Scientist: A tyrosine sits between a proline and a phenylalanine in a loop of our target, the chemotaxis protein CheW from Eubacteriales. That loop is part of the site for a 66-residue minibinder.

The target is: MKRQELRIHHQGNPDTLKDRYLTFWADNRLLGLSITCVVQIVGLQRITHFPDSPAYVKGVVSLRGNVFPAVDLRQKLGGEAKDYNDRNCIIITKISNSLFGFIVDGVEAVCQVLQEEILPVPYFKNESLNGCFSGILKVPTESGVEKIIFLLNIQKLLSKEEFEVLALAER

The starting binder is: MIIETLLVITYEDDPKNPDYVTGTLQIKARDEKGKYTLIEEIELGSFPKEILEQYKKKSKNIEVIQ

A model of the two together, with the target as the first chain:
């Protein structure tokens, strides 16, 4: 069994990190988020379940003195529950002053993107989706074929109520 | 096996708002046999038509259809 760990170091020029995006899979979608909000990527960790939580809140993880909630991103975005395997990862993010772990199907790559290449998001008829994405982007794959990804607005992915309830789990 | 994804926006003019459109955004996956499978379809509200012009300027894998 492989357990992989990737740490993202913010080097001394933070402006160069604005152009970098982590791409990853959730429910057969290729998504991306700015690497500046990624603290660490780890393999699955032991998750201590919380009773009476939404299905997509799997519990809490304790890692190196940090305790943070683990959210199943597939289910949060409306996908079906699926058993985890050794390819699953947790993307640890910092949102405001709190850590959140997002369980994903797997990470893809880190790519550099010019801001002018990011397409604006049209307005969604479903109001709850507006604000969840910051852009739409073409990315090259290993084979040279371009794929379309949606860039997550990680700060709006959780509602204000969800954020406050889940941030308490760090205590 | 999925080898690429394609973004398709189908739109129509918004009769109440000149310079605005409504439509549907689709993500389709193409397998190695060339068969397309719909991955996601999102209904769009009314938005400025100029957003479509930015999509039209992009290379393959993005289609804008009226």
């Amino acid at each position: 069994m492989k357990r992989q760990e990737l740490r993202i170091h913010h080097q001394g020029n933070p402006d160069t990190l604005k152009d970098r995006y982590l791409t990853f899979w959730a429910d057969n979608r290729l998504l991306g988020l700015s690497i500046t909000c990624v603290v660490q990527i780890v393999g699955l960790q032991r998750i201590t379940h919380f009773p009476d939580s939404p299905a997509y809140v799997k519990g809490v993880v304790s890692l190196r003195g940090n305790v943070f909630p683990a959210v199943d991103l597939r289910q949060k975005l409306g996908g079906e529950a699926k058993d985890y395997n050794d390819r699953n990862c947790i993307i640890i993010t910092k949102i405001s002053n709190s850590l959140f772990g997002f369980i994903v199907d797997g990470v893809e790559a880190v790519c550099q993107v010019l801001q002018e290449e990011i397409l604006p998001v049209p307005y969604f008829k479903n109001e709850s989706l507006n604000g969840c994405f910051s852009g739409i982007l073409k990315v090259p794959t290993e084979s040279g074929v371009e794929k379309i990804i949606f860039l997550l607005n990680i700060q709006k992915l959780l509602s204000k109520e969800e954020f406050e309830v889940l941030a308490l789990a760090e205590r | 096996m999925i080898i690429e994804t394609l973004l398709v926006i189908t739109y129509e003019d918004d009769p109440k708002n000149p310079d605005y459109v409504t439509g549907t955004l689709q993500i389709k996956a193409r397998d190695e046999k060339g068969k397309y499978t719909l991955i996601e379809e999102i209904e769009l509200g009314s938005f400025p038509k100029e957003i479509l012009e930015q999509y039209k300027k992009k290379s393959k894998n993005i289609e804008v259809i009226q």

How do they meet?

Colleague: That tyrosine is the target's Tyr123. The binder's third strand and first helix lie along its loop, while the first two strands reach the target's Ile148 and Phe150. Every structure and outcome here is a computed prediction, with no laboratory measurement behind it.

Scientist: Is Ile62Glu worth making in the binder?

Colleague: Probably not; binding is predicted to fall. Ile62, in the fourth strand, only grazes the target's Leu119. Glutamate instead packs and hydrogen-bonds with the target's His9, and the pose shifts, bringing binder Leu7 against target Ile8. The new contacts apparently don't compensate for the rearrangement.

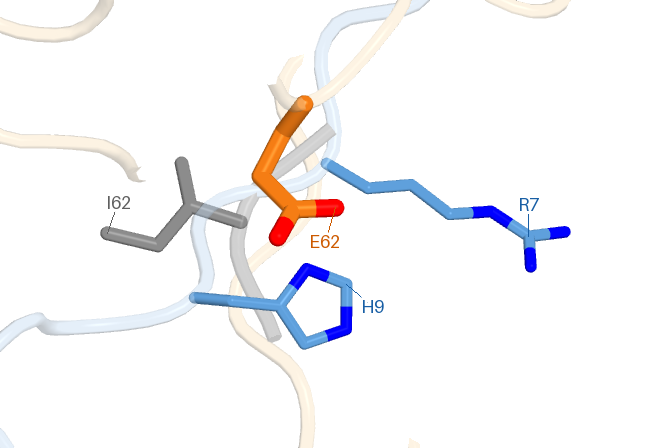
Ile62Glu near target Arg7 and His9, with the old binder laid onto the new pose, the old side chain gray, the new one orange and target residues blue. Here and below, any dashes link polar atoms that lie close in one sampled model; the text counts only contacts that most of the models share.

Scientist: Does Phe47Leu strengthen or weaken the complex?

Colleague: It weakens it greatly in the prediction. Phe47, in the loop after the binder's third strand, rests on the target's Pro122. With leucine, no reliable pose emerges. Aromatic faces stack well against proline rings, and a smaller, branched side chain may be a poor replacement.

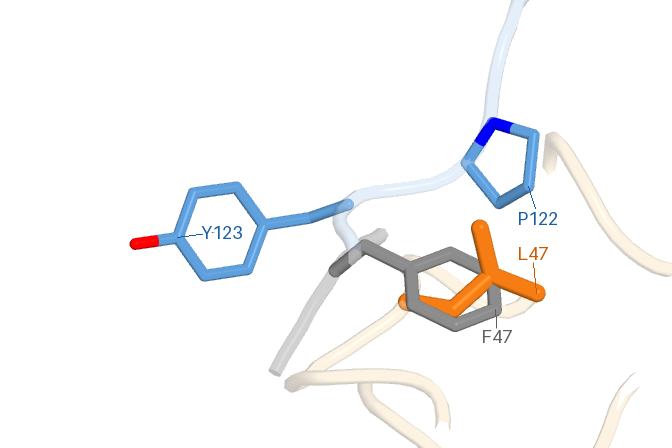
Phe47Leu beside target Pro122 and Tyr123.

Scientist: In the model, does Tyr55Val tighten or loosen the complex?

Colleague: It loosens it considerably. From the binder's helix, Tyr55 packs against the target's Leu119 and hydrogen-bonds to the backbone of Pro120. Valine touches Pro120 but loses both original interactions, and the pose moves. It probably lacks the reach, and it has no hydroxyl to donate a hydrogen bond.

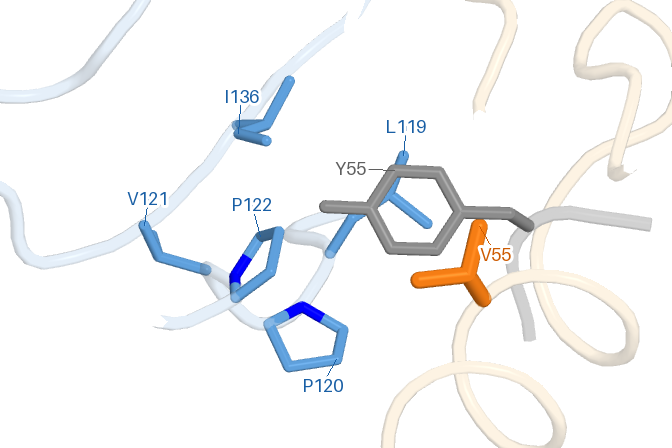
Tyr55Val with target Leu119 through Pro122 and Ile136.

Scientist: If the starting design acquires Thr5Gly, which way does binding move?

Colleague: Probably nowhere; the prediction stays flat. Thr5, in the first strand, hydrogen-bonds to the backbone of the target's Ile148. Glycine makes a backbone-to-backbone bond with the target's Glu146 instead, which may offset the loss. We keep the starting design.

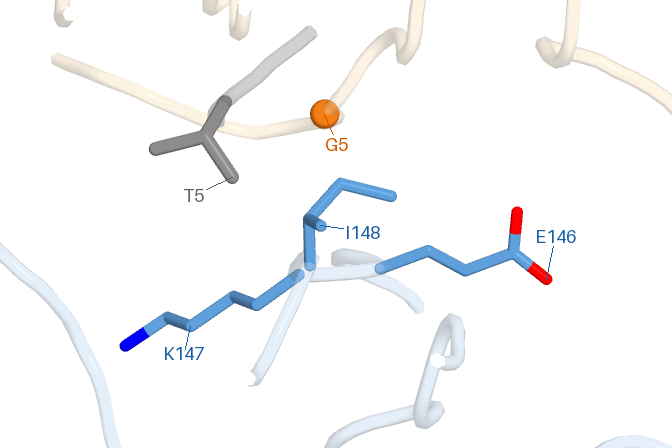
Thr5Gly beside target Glu146, Lys147 and Ile148.

Scientist: Following Glu40Asp, how does the binder compare?

Colleague: It is predicted to bind better, and becomes the best design so far. Both acids, on the third strand, pack against the target's Arg29 and form a salt bridge with it. With the shorter aspartate the pose adjusts: binder Ile42 also meets Arg29, and binder Lys58 hydrogen-bonds to the backbone of target Glu116. The same charge on a shorter tether may let the surfaces settle together better.

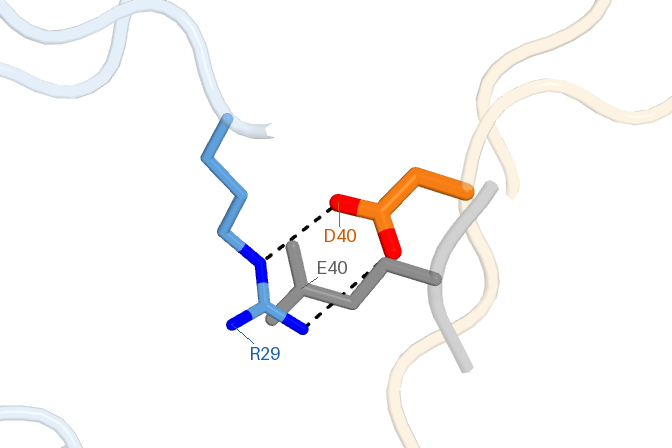
Glu40Asp beside target Arg29.

Scientist: With Asp40 carried forward, is Leu44Phe worth adding?

Colleague: Not for binding; no change is expected. Either side chain packs from the third strand onto the target's Pro122 and Phe124. The pose shifts, gaining contacts near the binder's N-terminus but losing others, including binder Ile42 against target Arg29. It looks like an even trade, so leucine stays.

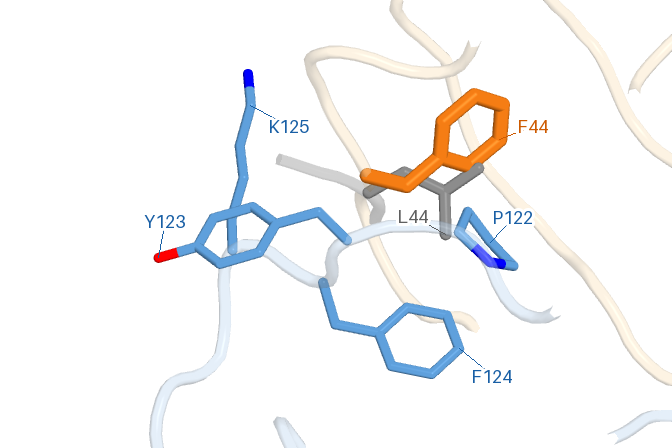
Leu44Phe with target Pro122 through Lys125.

Scientist: Is the complex stronger or weaker with Gly45Val?

Colleague: Much weaker, by prediction. Gly45, just past the binder's third strand, hydrogen-bonds backbone to backbone with the target's Tyr123. The valine variant has no dependable pose. A side chain may crowd this close approach or restrict a backbone shape that glycine adopts easily.

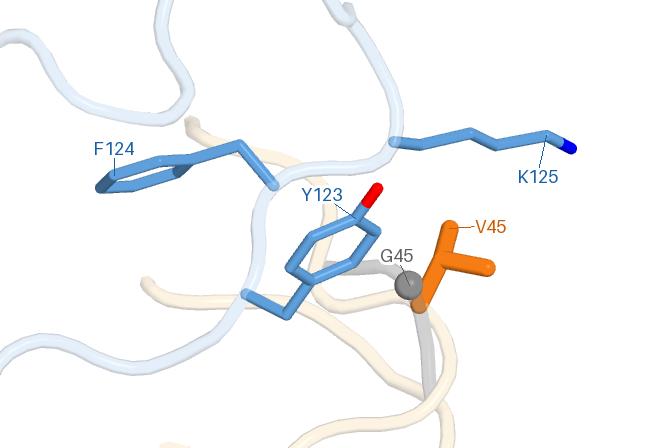
Gly45Val laid onto the earlier design's pose, near target Tyr123, Phe124 and Lys125.

Scientist: Does Leu25Ile tighten or loosen the modelled complex?

Colleague: It loosens it. Leu25, in the second strand, lightly brushes the target's Pro122, Ile136 and Phe150, whereas isoleucine packs on Pro122. The contacts don't readily explain the decline, though branching nearer the backbone might fit this hydrophobic spot less well.

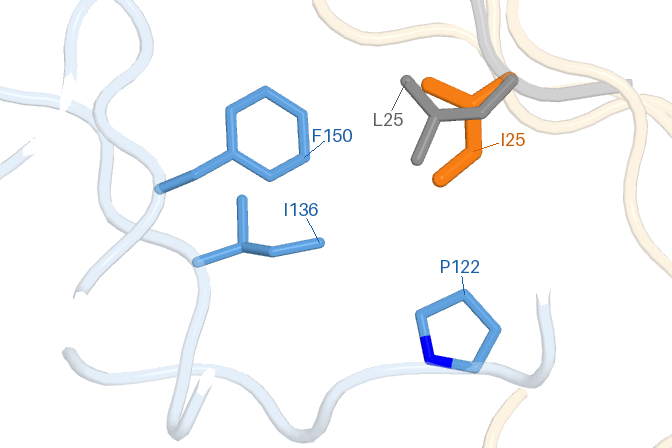
Leu25Ile among target Pro122, Ile136 and Phe150.

Scientist: Suppose the best design so far acquires Tyr55Leu. Where does binding go?

Colleague: Sharply downward, the model suggests. Leucine packs against the target's Leu119 and Pro120, as tyrosine does in this design, but cannot hydrogen-bond to the Pro120 backbone. The pose shifts, and binder Lys58 loses its bond to target Glu116. Valine and leucine both lack the hydroxyl and the ring, so hydrophobic contact alone seems insufficient.

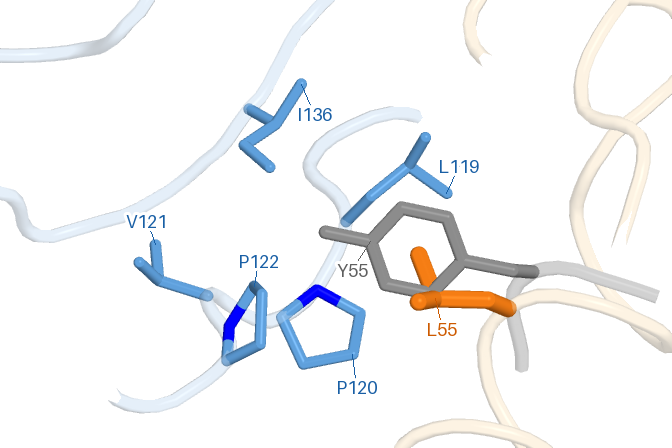
Tyr55Leu with target Leu119 through Pro122 and Ile136.

Scientist: How does the binder compare after Leu7Arg?

Colleague: It is predicted to bind far worse. Leu7, in the first strand, lies against the target's Ile148, and with arginine the model cannot place the binder with confidence. A long, charged side chain is probably costly against that nonpolar surface.

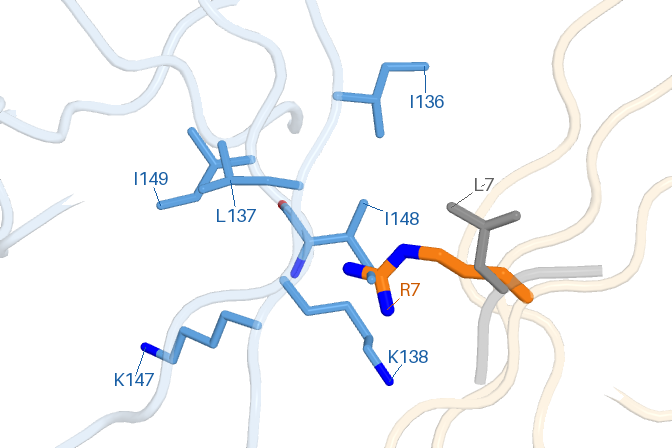
Leu7Arg laid onto the earlier design's pose, near target Ile136, Lys138 and Ile148.

Scientist: Would Lys28Leu be worthwhile?

Colleague: Probably, yes. A gain in binding is predicted, making this variant the best design so far. Neither lysine nor leucine at this second-strand position keeps in contact with the target, so the contacts offer no explanation. Leucine might steady the binder's sheet, but that is a guess.

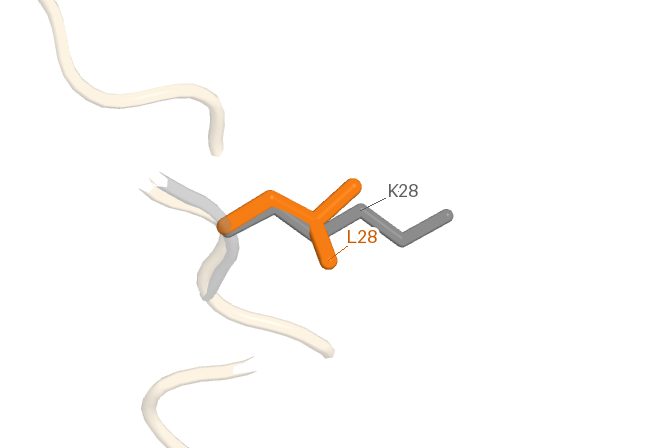
Lys28Leu, with no target residue close enough to draw.

Scientist: Building on Asp40 and Leu28, does Tyr36Glu strengthen or weaken the complex?

Colleague: It weakens it, according to the model. This third-strand position has no lasting target contact with either residue. Elsewhere, binder Thr5 gains a hydrogen bond to target Lys138, but binder Glu43 and Lys58 lose their salt bridges to target Lys125 and Glu117. The effect seems indirect, perhaps through the binder's fold.

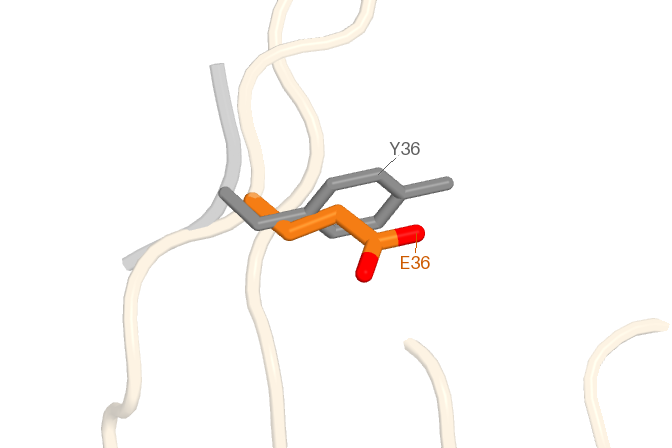
Tyr36Glu, with no target residue near enough to show.

Scientist: Is the modelled complex tighter or looser with Glu12Lys?

Colleague: Neither; it is essentially unchanged. Position 12, in the binder's first strand, makes no consistent target contact with either charge, which may be why the reversal matters so little. Glutamate stays.

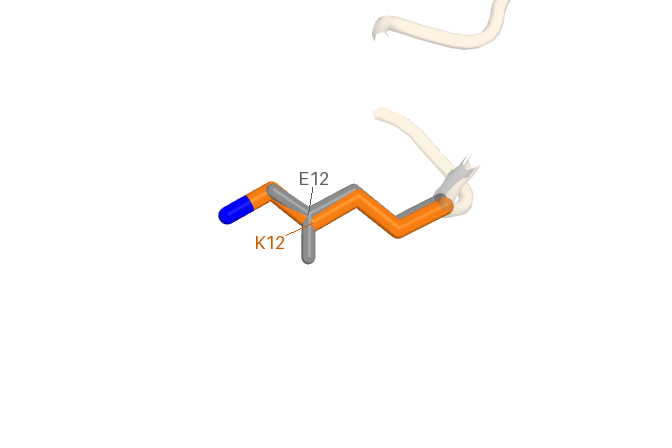
Glu12Lys, with no target residue within drawing range.

Scientist: If we add Ser46Tyr, which direction does binding take?

Colleague: Most likely it stays level in the prediction. In the binder's loop, serine just skims the target's Tyr123, and tyrosine does no more. The added ring seems to find nothing useful to pack against, so serine remains.

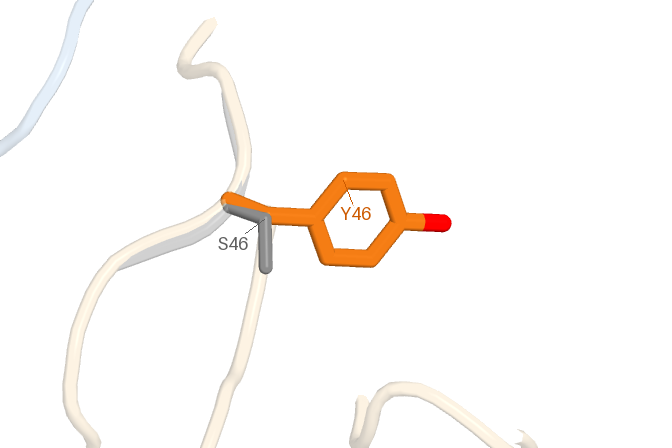
Ser46Tyr, with no target residue drawn.

Scientist: Following Gly45Tyr, how does the binder compare with the best design so far?

Colleague: Its predicted binding is much worse. Tyrosine keeps the backbone bond to the target's Tyr123 and even packs against that residue. But the pose moves, binder Lys58 loses its salt bridge to target Glu117, and binder Lys60 and Ile62 lose contact with target Lys138. Together with valine, this suggests that accommodating a side chain here disturbs the wider fit.

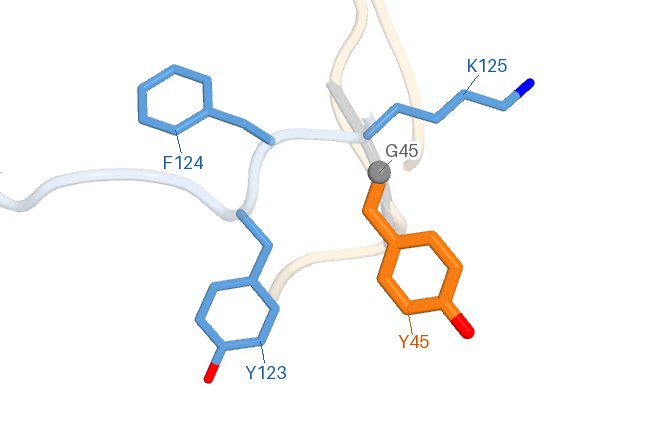
Gly45Tyr beside target Tyr123, Phe124 and Lys125.

Scientist: What about Phe47Arg? Is it worth it?

Colleague: Probably not; a large drop in binding is predicted. Phe47 now packs on both Pro122 and Tyr123 of the target, and arginine keeps only Tyr123. Other binder residues reach Pro122, but the helix loses packing against target Leu119 and Pro120. As with leucine, the missing aromatic ring is a plausible cause.

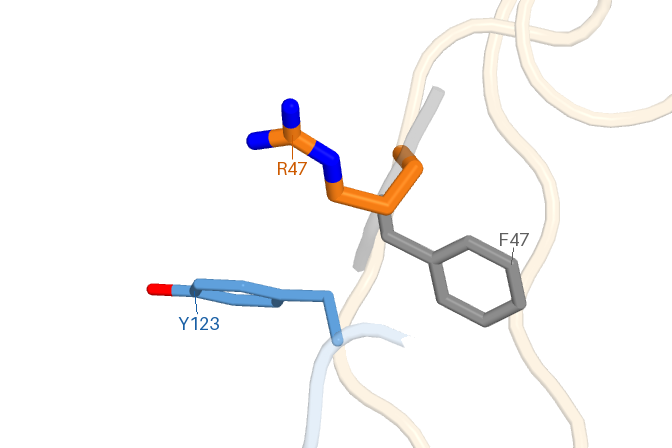
Phe47Arg near target Tyr123, with the old binder laid onto the new pose.

Scientist: Does Ile3Thr strengthen or weaken the complex?

Colleague: It does neither in the model. Both residues, early in the binder's first strand, make only glancing contact with the target's Val145. There appears to be little hydrophobic packing to lose, and the substitution is not carried forward.

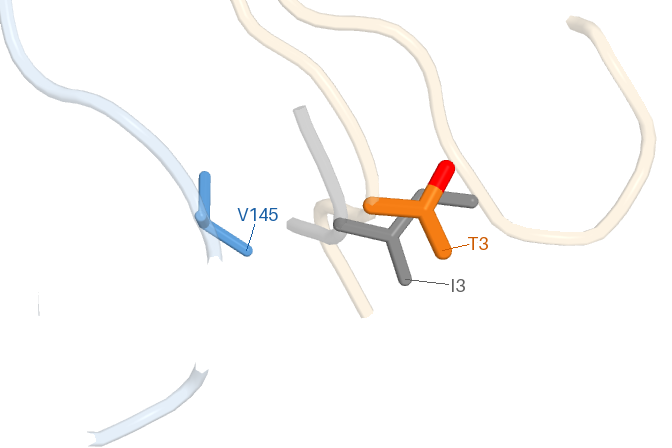
Ile3Thr beside target Val145.

Scientist: In the model, does Leu25Arg tighten or loosen the complex?

Colleague: It loosens it severely. Leucine sits at the fringe of the target's Pro122 and Ile136, and arginine leaves no trustworthy pose. Since isoleucine also falls short, this position probably depends on shape as well as nonpolar character, despite its light contacts.

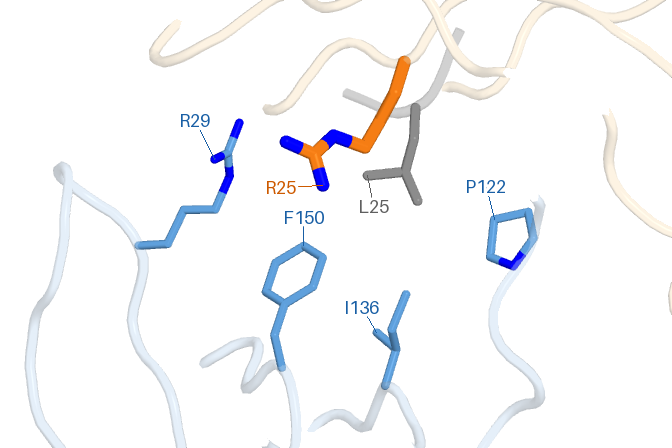
Leu25Arg laid onto the earlier design's pose, among target Arg29, Pro122, Ile136 and Phe150.

Scientist: Which design comes out best overall?

Colleague: The one carrying Lys28Leu/Glu40Asp. It is predicted to bind better than the start, and its interface is modelled with confidence.

Its sequence is: MIIETLLVITYEDDPKNPDYVTGTLQILARDEKGKYTLIDEIELGSFPKEILEQYKKKSKNIEVIQ

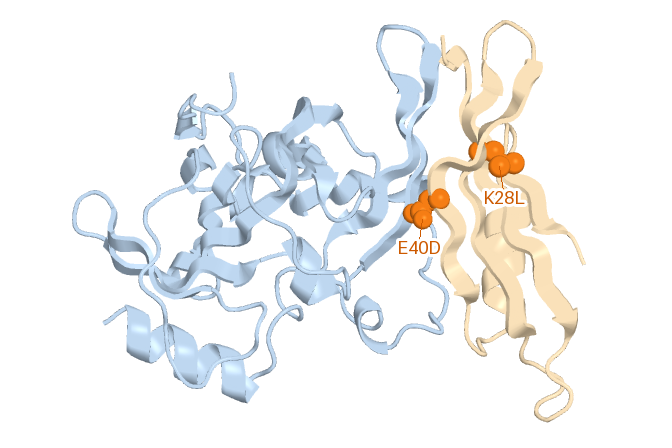
The whole final complex, with the target pale blue, the binder pale orange and the Leu28 and Asp40 side chains as orange spheres.

Scientist: So what does this target want from a binder?

Colleague: The predictions favor a close fit along the target's loop from Leu119 to Lys125. On the binder, that means glycine at 45 against the Tyr123 backbone, phenylalanine at 47 over Pro122, and tyrosine at 55 to pack and hydrogen-bond at Pro120. Position 44 accepts leucine or phenylalanine.

They also favor nonpolar cover for the target's Ile148 and Phe150, supplied by binder Leu7, Ile27 and Ile42, with leucine nearby at 25. Aspartate is preferred to glutamate at binder position 40, opposite target Arg29, and leucine to lysine at 28, for reasons the contacts leave open. Binder Glu43 and Lys58 add salt bridges, though no variant changes those residues.

Binder positions 3, 5, 12 and 46 tolerate the substitutions tried. The predictions argue against bulk at 45, losing the rings at 47 or 55, arginine at 7 or 25, isoleucine at 25, and glutamate at 36 or 62.